The starting design was an antibody Fv modelled against a DUF2281 domain-containing protein, with its heavy-chain loops lying across the target's helices. Every structure and binding outcome here was a computed prediction, with no measured affinity behind it.

Target: MDLKEKRELVAGFLRRCVDYASESISRKRERGVGEEEISKWTAYKEFTEHAAIEVSSGDLDSWLEDE

Starting design: VH: EVQLQQSGAELVKPGASVKLSCKASGYIFTLTDMHWVKQRPGRGLEWIGRIFPGMDFAKYNEKFKSKATLTVDKPSSTAYMQLSSLTSEDSAVYYCARDSVYYQGSIDYWGQGTTLTVSS VL: QAVVTQESALTTSPGETVTLTCRSSTGAITEDNGANWVQEKPDHLFTGLIGGVSNRFPGVPARFSGSLIGNKAALTITGAQTEDEAIYFCALVENGLNVFGGGTKLTVL

A model of the two together, with the target as the first chain:
């Protein structure tokens, strides 16, 4: 698997996680779940979104390489 | 190679429930969604819903929300669909199908199908 | 909820180029709808062909290609073969929900 394919695979997974975190936050707000739980999910979403950007941009290429 | 191996044919009575299984192999099960699809003769394909094993998150076609429940068992890389309160309208072939790891929303690999017959 | 419409049937001959189309009732199909194409052969044999509008899945013959044409998604078979006789479904993503078209029965005579 070349580096471009590795970026797409990892970034694709992270983007799915971001999308589903966003949906989960929306459902929890509609149900009136406490602010502490919402804040934890929001932090997870934001961290994951930044990671997806770094992978896509090539900033983490050294982590994807076999050496 | 990617394989989706579905459970065998089911013959059940009206009013019962059934749990269909789909064992995935050849890829990392938590990377992408598993779709469930219904096919009846002459009626094409109906999308039931999808589940993302990575976050255990399911989304359903509104038509099937009260009929189907999607779950996964990550250690066995197996997706399940439970169908409740069965009627003759639920007699169909049911497929699990993998969402592409690269093109979210696109379906690349299909199971062989499970035939469900609901007989009065 | 979107209705996805395909030709009900098309007939072609070996060696000919044929194009199947897919239309959404809600408007023009764009890259965001993630148009994808699935082939059904006898005895419920389903194979994904094209994802993300134009990307062939591994192992899919090069004669299959996907595109957007005007407001529609299209599947083109360049140099149709007798084994391409099958039912072809398109699927679209709208608001995170998948919607299948009714399928096109392709006959190769």
């Amino acid at each position: 698997m070349d580096l471009k394919e590795k970026r797409e695979l990892v970034a694709g997974f992270l983007r799915r996680c971001v999308d589903y975190a966003s949906e989960s936050i929306s459902r929890k707000r509609e149900r009136g779940v406490g602010e502490e739980e919402i804040s934890k999910w929001t932090a997870y979403k934001e961290f994951t979104e930044h990671a997806a950007i770094e992978v896509s941009s090539g900033d983490l290429d050294s982590w994807l390489e076999d050496e | 190679e990617v394989q989706l191996q579905q459970s065998g044919a089911e013959l059940v009575k009206p009013g019962a429930s059934v749990k269909l299984s789909c064992k995935a192999s050849g890829y990392i099960f938590t990377l992408t969604d598993m779709h469930w699809v219904k096919q009846r003769p002459g009626r094409g394909l109906e999308w039931i819903g999808r589940i993302f094993p990575g976050m255990d998150f399911a989304k359903y076609n509104e038509k099937f929300k009260s009929k189907a429940t999607l779950t996964v068992d990550k250690p066995s890389s197996t997706a399940y669909m439970q169908l409740s309160s069965l009627t003759s309208e639920d007699s169909a072939v049911y497929y699990c199908a993998r969402d592409s790891v690269y093109y979210q929303g696109s379906i690349d690999y299909w199971g062989q199908g499970t035939t469900l017959t609901v007989s009065s | 909820q979107a209705v996805v419409t395909q030709e009900s049937a098309l007939t072609t001959s070996p060696g000919e180029t044929v194009t199947l189309t897919c239309r959404s009732s809600t408007g023009a199909i764009t890259e965001d709808n993630g148009a994808n194409w699935v082939q059904e052969k006898p005895d419920h044999l389903f194979t994904g062909l094209i994802g993300g509008v134009s990307n062939r899945f591994p192992g899919v013959p090069a004669r299959f290609s996907g595109s957007l044409i005007g407001n529609k998604a299209a599947l083109t078979i360049t140099g149709a073969q007798t084994e391409d006789e099958a039912i072809y479904f398109c699927a679209l993503v709208e608001n995170g929900l998948n919607v299948f078209g009714g399928g096109t029965k392709l006959t190769v005579l």

Binder residues are marked HC (heavy chain) or LC (light chain) and numbered sequentially along each chain; unmarked residues are the target's. At the centre, R16 formed salt bridges with HC D33 and HC D99, while Y20 hydrogen-bonded to HC D33 and HC R50. CDR-H1 and CDR-H3 covered the hydrophobic L9 and F13, and CDR-H2 stretched from F13 to R27.

The first step was HC Q104R, in CDR-H3, where the glutamine had rested against R16. With this replacement, the binder was predicted to hold the target more avidly. The arginine still lay against R16 but also formed a salt bridge with D19, which probably outweighed the repulsion between neighbouring positive charges. This became the best design so far.

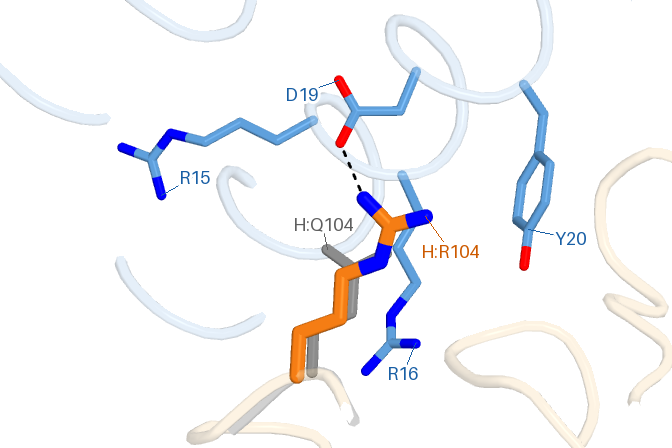
HC Q104R beside R15, R16, D19 and Y20, with the old side chain gray, the new one orange and target residues blue. Only one of the repeated predictions is pictured each time, with dashes for its possible hydrogen bonds; the text goes by what most predictions agree on, which may be fewer bonds.

Next came HC L31Y + HC Y102K. The CDR-H1 leucine had touched F13, and the CDR-H3 tyrosine had covered E8 and L9. For this pair, the model expected binding to fall. HC Y31 kept the F13 contact, but HC K102 found no stable partner, even with the acidic E8 available. Uncovering L9 was a plausible cost, though the replacements were not separated. Neither was kept.

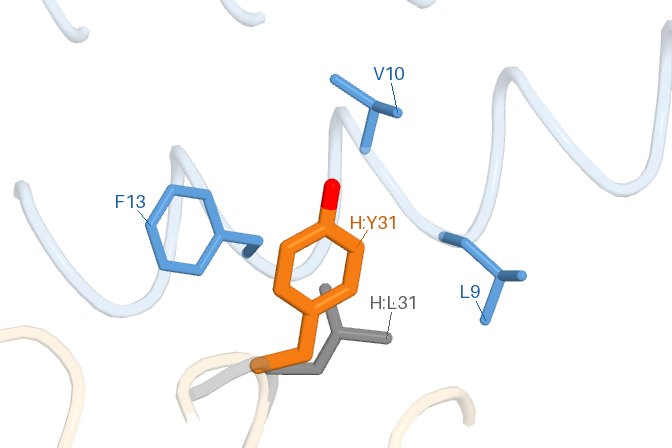
HC L31Y with L9, V10 and F13.

HC D33P + HC R104L replaced the aspartate that held R16 and Y20 and the arginine paired with D19. Predicted binding dropped sharply, and the pair was discarded. The model could not place the binder reliably, leaving no contacts to interpret. Neither new side chain could form a salt bridge, and proline may also have distorted CDR-H1.

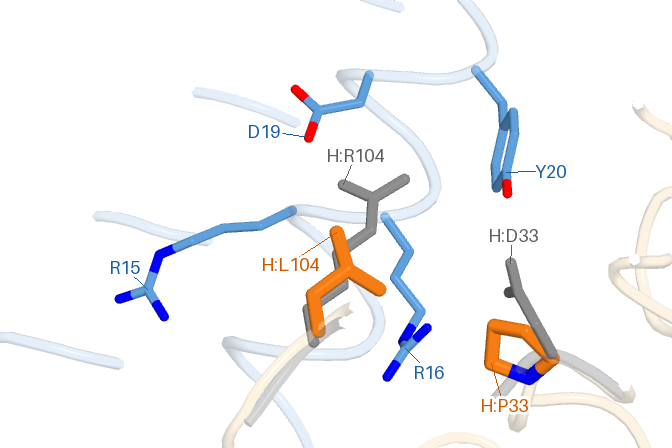
HC R104L + HC D33P laid onto the earlier design's pose, with R15, R16, D19 and Y20.

HC R104P changed only the arginine lying against R16 and D19. With proline there, the modelled binder held the target far less avidly, and the arginine stayed. No trustworthy complex emerged. Besides removing the charge, proline restricts the backbone, so it may have bent CDR-H3 out of its binding shape.

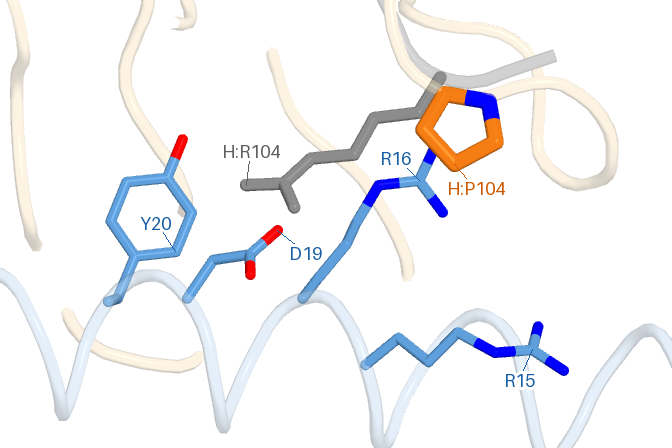
HC R104P with R15, R16, D19 and Y20.

HC G54F + LC G96K gave side chains to two glycines: the one in CDR-H2 had only grazed F13, and the one in CDR-L3 had no regular partner. The model expected binding to rise. HC F54 settled against F13 and C17, and LC K96 formed a salt bridge with E23. Elsewhere, HC L31 regained L9, HC D33 packed against R16, and the HC A58 backbone recovered a hydrogen bond to R27. Covering a hydrophobic patch and pairing an acid could each have helped. Both replacements went into the best design so far.

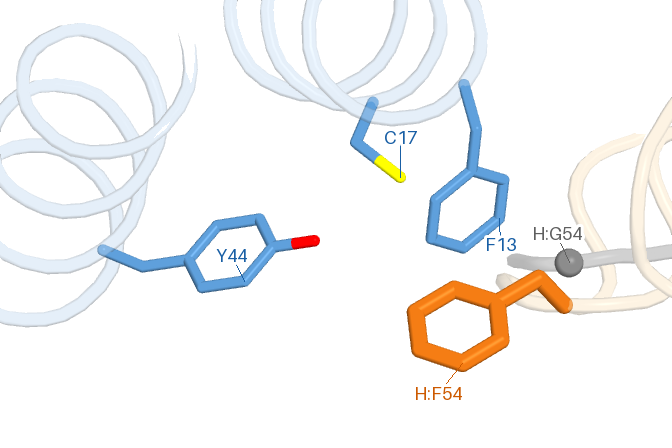
HC G54F with F13, C17 and Y44.

The following step was HC L31V + HC A58T + HC D99E + LC K96G. The old residues had, respectively, covered L9 and F13, hydrogen-bonded to R27, paired with R16 and paired with E23. Binding dropped, per the model. HC E99 preserved its salt bridge, but HC V31 reached only F13, and HC T58 and LC G96 made no lasting contact. HC K59 also lost a salt bridge to E23. The losses were too scattered to blame on one replacement, and the set was dropped.

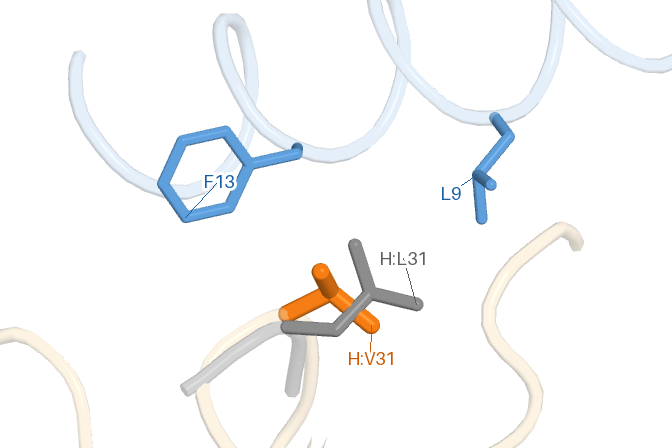
HC L31V with L9 and F13.

HC A58T + HC V101F altered the alanine whose backbone bonded to R27 and the CDR-H3 valine resting on L9. With these, the binder was predicted to bind less avidly and was set aside. HC F101 still met L9, but the R27 bond disappeared. HC F57 traded E23 for W41, and HC M55 left A21. A small shift of CDR-H2 may have been responsible, though its cause was unclear.

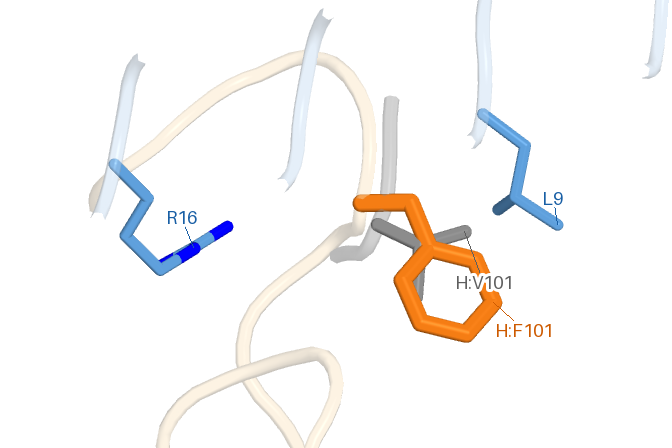
HC V101F with L9 and R16.

Then came HC T30I + HC F57S + HC K59S + HC R104T. The threonine had brushed F13, the phenylalanine had spanned Y20, E23, S24 and R27, and the lysine and arginine had paired with E23 and D19. The model expected binding to fall steeply. HC I30 added nothing, HC S57 retained only Y20, and both salt bridges vanished. HC M55 and HC A58 lost contacts too. The small polar side chains probably left too much of the helix uncovered, and none of the four was kept.

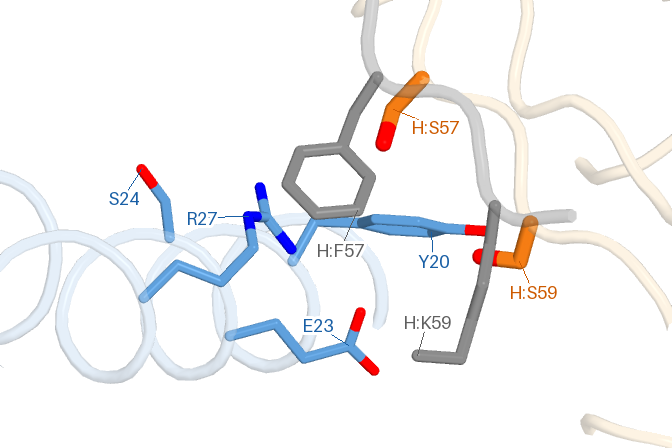
HC F57S + HC K59S with Y20, E23, S24 and R27.

HC R50Y + HC A58Q + HC K59W + HC S100Q changed residues that had hydrogen-bonded to Y20, bonded through the backbone to R27, paired with E23, and bonded through the backbone to R16. Binding dropped heavily, per the model, and the variant was abandoned. Its placement was too uncertain to read. Added bulk around these polar contacts may have crowded the interface, but no single cause could be assigned.

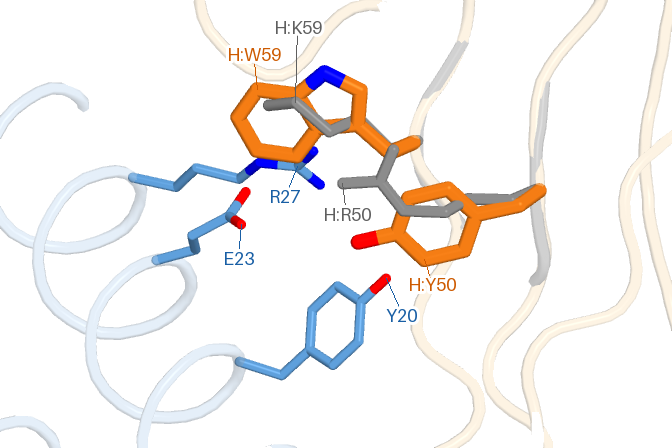
HC K59W + HC R50Y laid onto the earlier design's pose, with Y20, E23 and R27.

HC D99E, on its own, lengthened the CDR-H3 acid paired with R16. With glutamate, the binder was predicted to bind about as before. The salt bridge survived, although HC M55 slipped off A21 and HC R104 packed less closely on D19. The site apparently accepted either acid. The best design so far was unchanged.

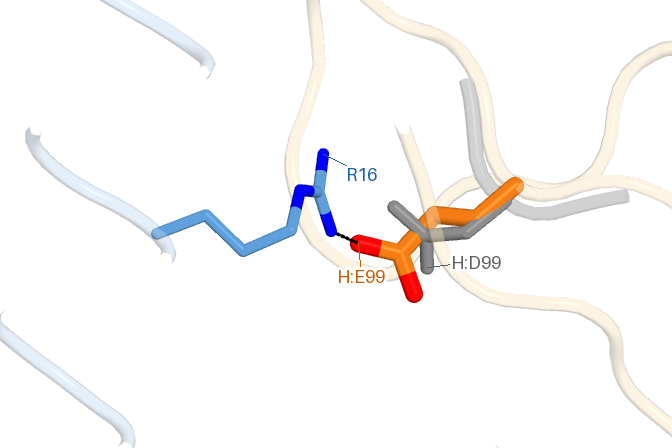
HC D99E with R16.

HC L31V, also alone, shortened the side chain covering L9 and F13. For this replacement, the model expected binding to fall. Valine touched only F13, and HC Y102 lost L9 as well. The smaller side chain probably filled this hydrophobic patch less well, which may also have contributed when it appeared in the earlier combination. Leucine was retained.

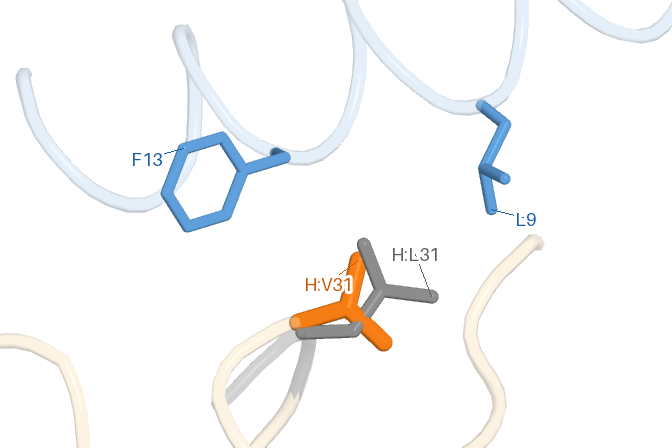
HC L31V with L9 and F13.

The next step was HC L31I + HC R50L + HC D99E + HC V101F. The old residues had, in order, covered L9 and F13, hydrogen-bonded to Y20, paired with R16 and rested on L9. Binding rose, per the model. HC I31, HC E99 and HC F101 kept their predecessors' partners. HC L50 hardly reached Y20, but HC R104 now hydrogen-bonded to it. HC K59 no longer sat near the like-charged R27, while HC F57 lost S24. Fuller coverage of L9 or less positive charge near the central site might have helped, but credit could not be divided. All four entered the best design so far.

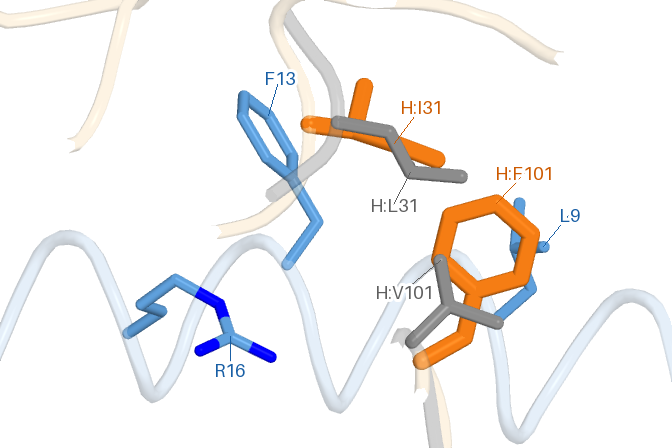
HC L31I + HC V101F with L9, F13 and R16.

HC L50F + HC R104G enlarged the leucine that skimmed Y20 and removed the arginine side chain engaging R16, D19 and Y20. With this pair, the modelled binder held the target less avidly. HC F50 and LC K96 both came to rest on Y20, but HC G104 lost hold of the target, and the HC S100 backbone bond to R16 broke. The extra packing apparently could not replace the polar network, and the pair was not adopted.

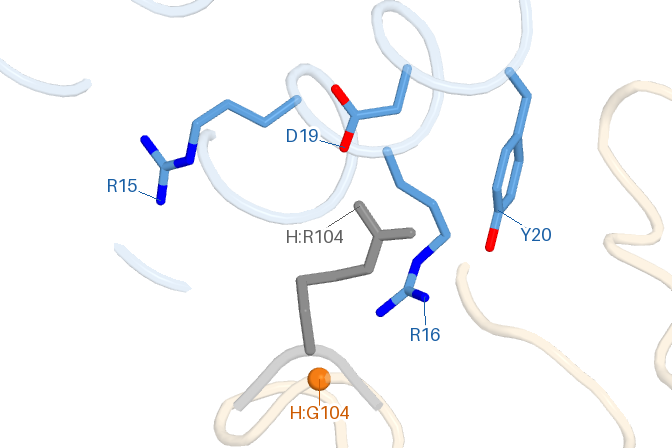
HC R104G with R15, R16, D19 and Y20.

HC M55I + HC R104W replaced that same arginine and the CDR-H2 methionine lying among C17, Y20, A21 and W41. The model expected a large fall in binding. HC I55 kept only Y20 and W41, while HC W104 merely brushed R16 and Y20. Contacts from HC I31, HC S100 and HC Y102 were lost too. Branched isoleucine probably lacked methionine's flexible reach, and tryptophan offered D19 no charge. Both were discarded.

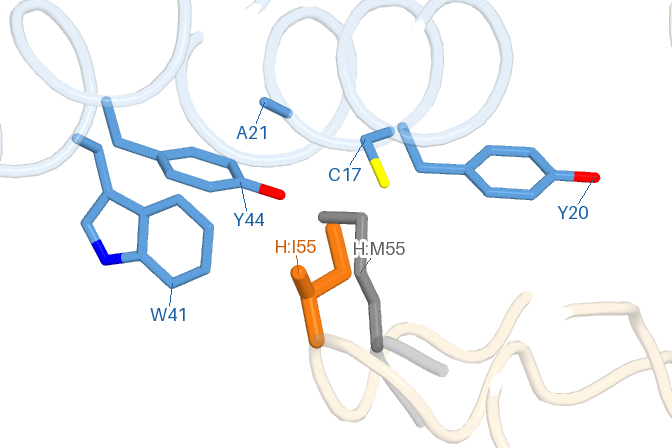
HC M55I with C17, Y20, A21, W41 and Y44.

HC I31V + HC T32Y + HC F54K + HC R104N followed. The isoleucine had covered L9 and F13, the threonine had hydrogen-bonded to R16, the phenylalanine had covered F13 and C17, and the arginine had held D19 and Y20. Predicted binding dropped sharply, and the set was rejected. No dependable arrangement was found. Putting a charge on a hydrophobic patch while disturbing the network around R16 may have been too much together.

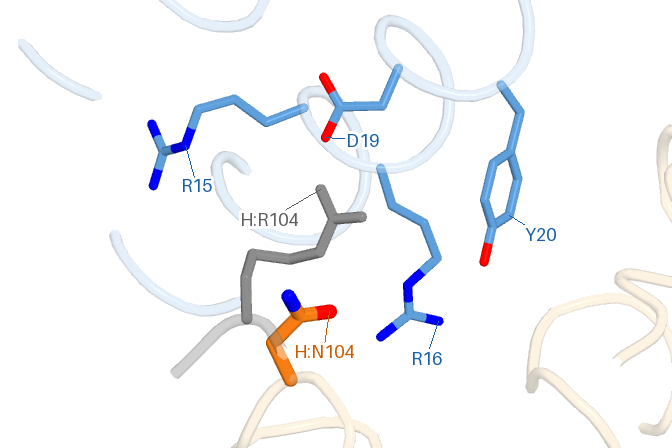
HC R104N with R15, R16, D19 and Y20.

HC I28T + HC A58T changed a CDR-H1 isoleucine with no consistent target contact and the alanine bonded to R27. With these, the binder was predicted to bind much as before, so neither was carried forward. HC T28 stayed clear of the target, and HC I31 lost L9 at no evident cost. This time HC T58 kept the R27 bond, so threonine did not inevitably break it, as might be expected for a bond made by the backbone.

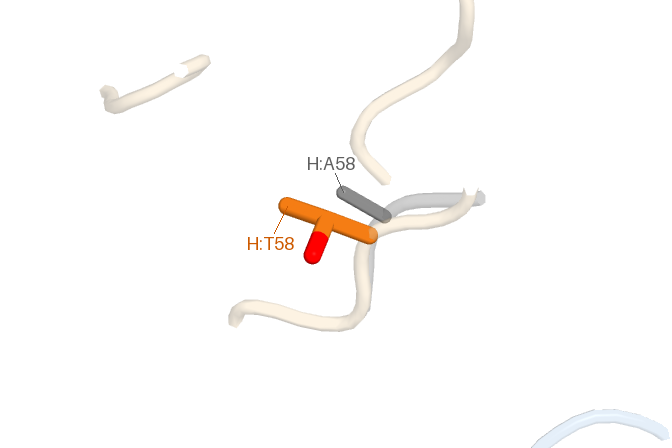
HC A58T, with no target residue close enough to be drawn.

HC I31L + HC F54G + HC F101V + HC R104Q restored the starting residues at positions then covering L9, F13 and C17 and engaging R16, D19 and Y20. The model expected binding to fall. HC V101 still touched L9, but HC L31 reached only F13, and HC G54 left C17 uncovered. HC Q104 offered D19 a hydrogen bond in place of the salt bridge, and HC S100 let go of R16. Thinner packing and weaker charge pairing probably both counted. The reversions were not kept.

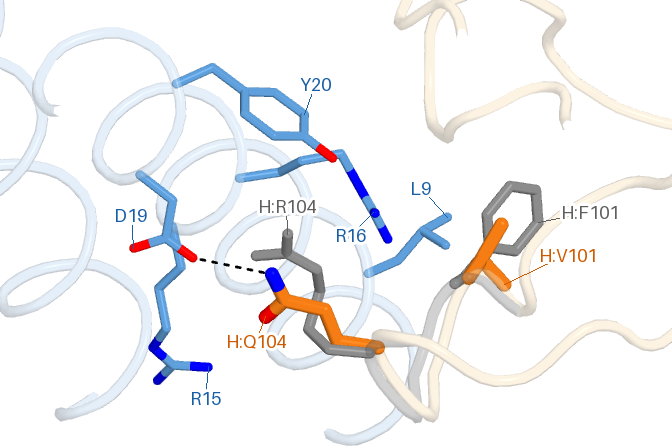
HC R104Q + HC F101V with L9, R15, R16, D19 and Y20.

HC D33A removed the CDR-H1 carboxylate that paired with R16 and hydrogen-bonded to Y20. Binding dropped steeply, per the model, and the aspartate stayed. The binder no longer had a reliable placement. Since this was a single, small replacement, it suggested that the acid anchored the centre of the site, consistent with the earlier variant carrying proline here.

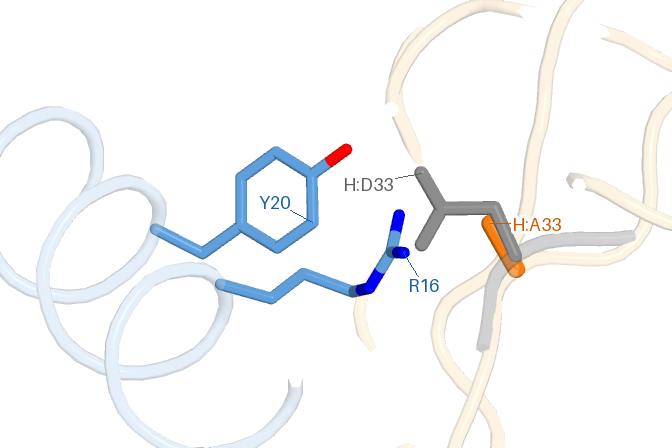
HC D33A laid onto the earlier design's pose, with R16 and Y20.

The best design overall carried HC L31I + HC R50L + HC G54F + HC D99E + HC V101F + HC Q104R + LC G96K. It was predicted to bind far better than the start, with a confidently modelled interface.

Final design: VH: EVQLQQSGAELVKPGASVKLSCKASGYIFTITDMHWVKQRPGRGLEWIGLIFPFMDFAKYNEKFKSKATLTVDKPSSTAYMQLSSLTSEDSAVYYCARESFYYRGSIDYWGQGTTLTVSS VL: QAVVTQESALTTSPGETVTLTCRSSTGAITEDNGANWVQEKPDHLFTGLIGGVSNRFPGVPARFSGSLIGNKAALTITGAQTEDEAIYFCALVENKLNVFGGGTKLTVL

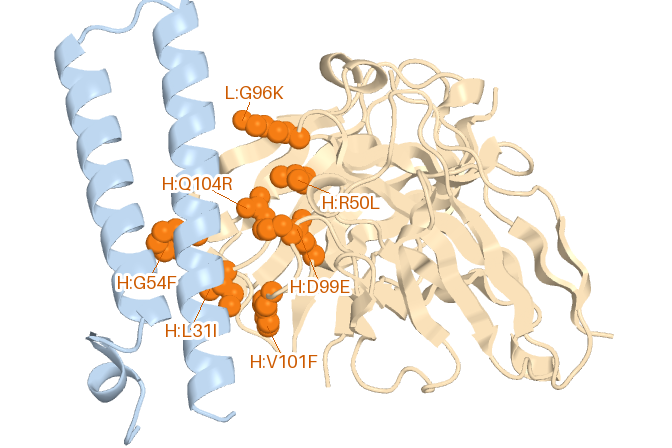
The whole final complex, with the target pale blue, the binder pale orange and side chains that differ from the start as orange spheres.

The predictions favored a polar centre around R16, D19 and Y20: aspartate at HC 33, either acid at HC 99, and arginine at HC 104, supported by hydrogen bonds from HC T32 and the HC S100 backbone. Beside it, L9 and F13 suited leucine or isoleucine at HC 31, a hydrophobic residue at HC 101 and tyrosine at HC 102. On evidence from combined replacements, CDR-H2 did best with phenylalanines at HC 54 and HC 57, flexible methionine at HC 55 reaching toward W41, and lysine at HC 59 facing E23. HC F52, never varied, lay across the middle of the site. The predictions argued most directly against removing the acid at HC 33, putting proline at HC 104 or shrinking HC 31 to valine. Variants that gave up the HC 104 arginine, or put small polar or charged residues in place of the contacting aromatics, also consistently fared worse.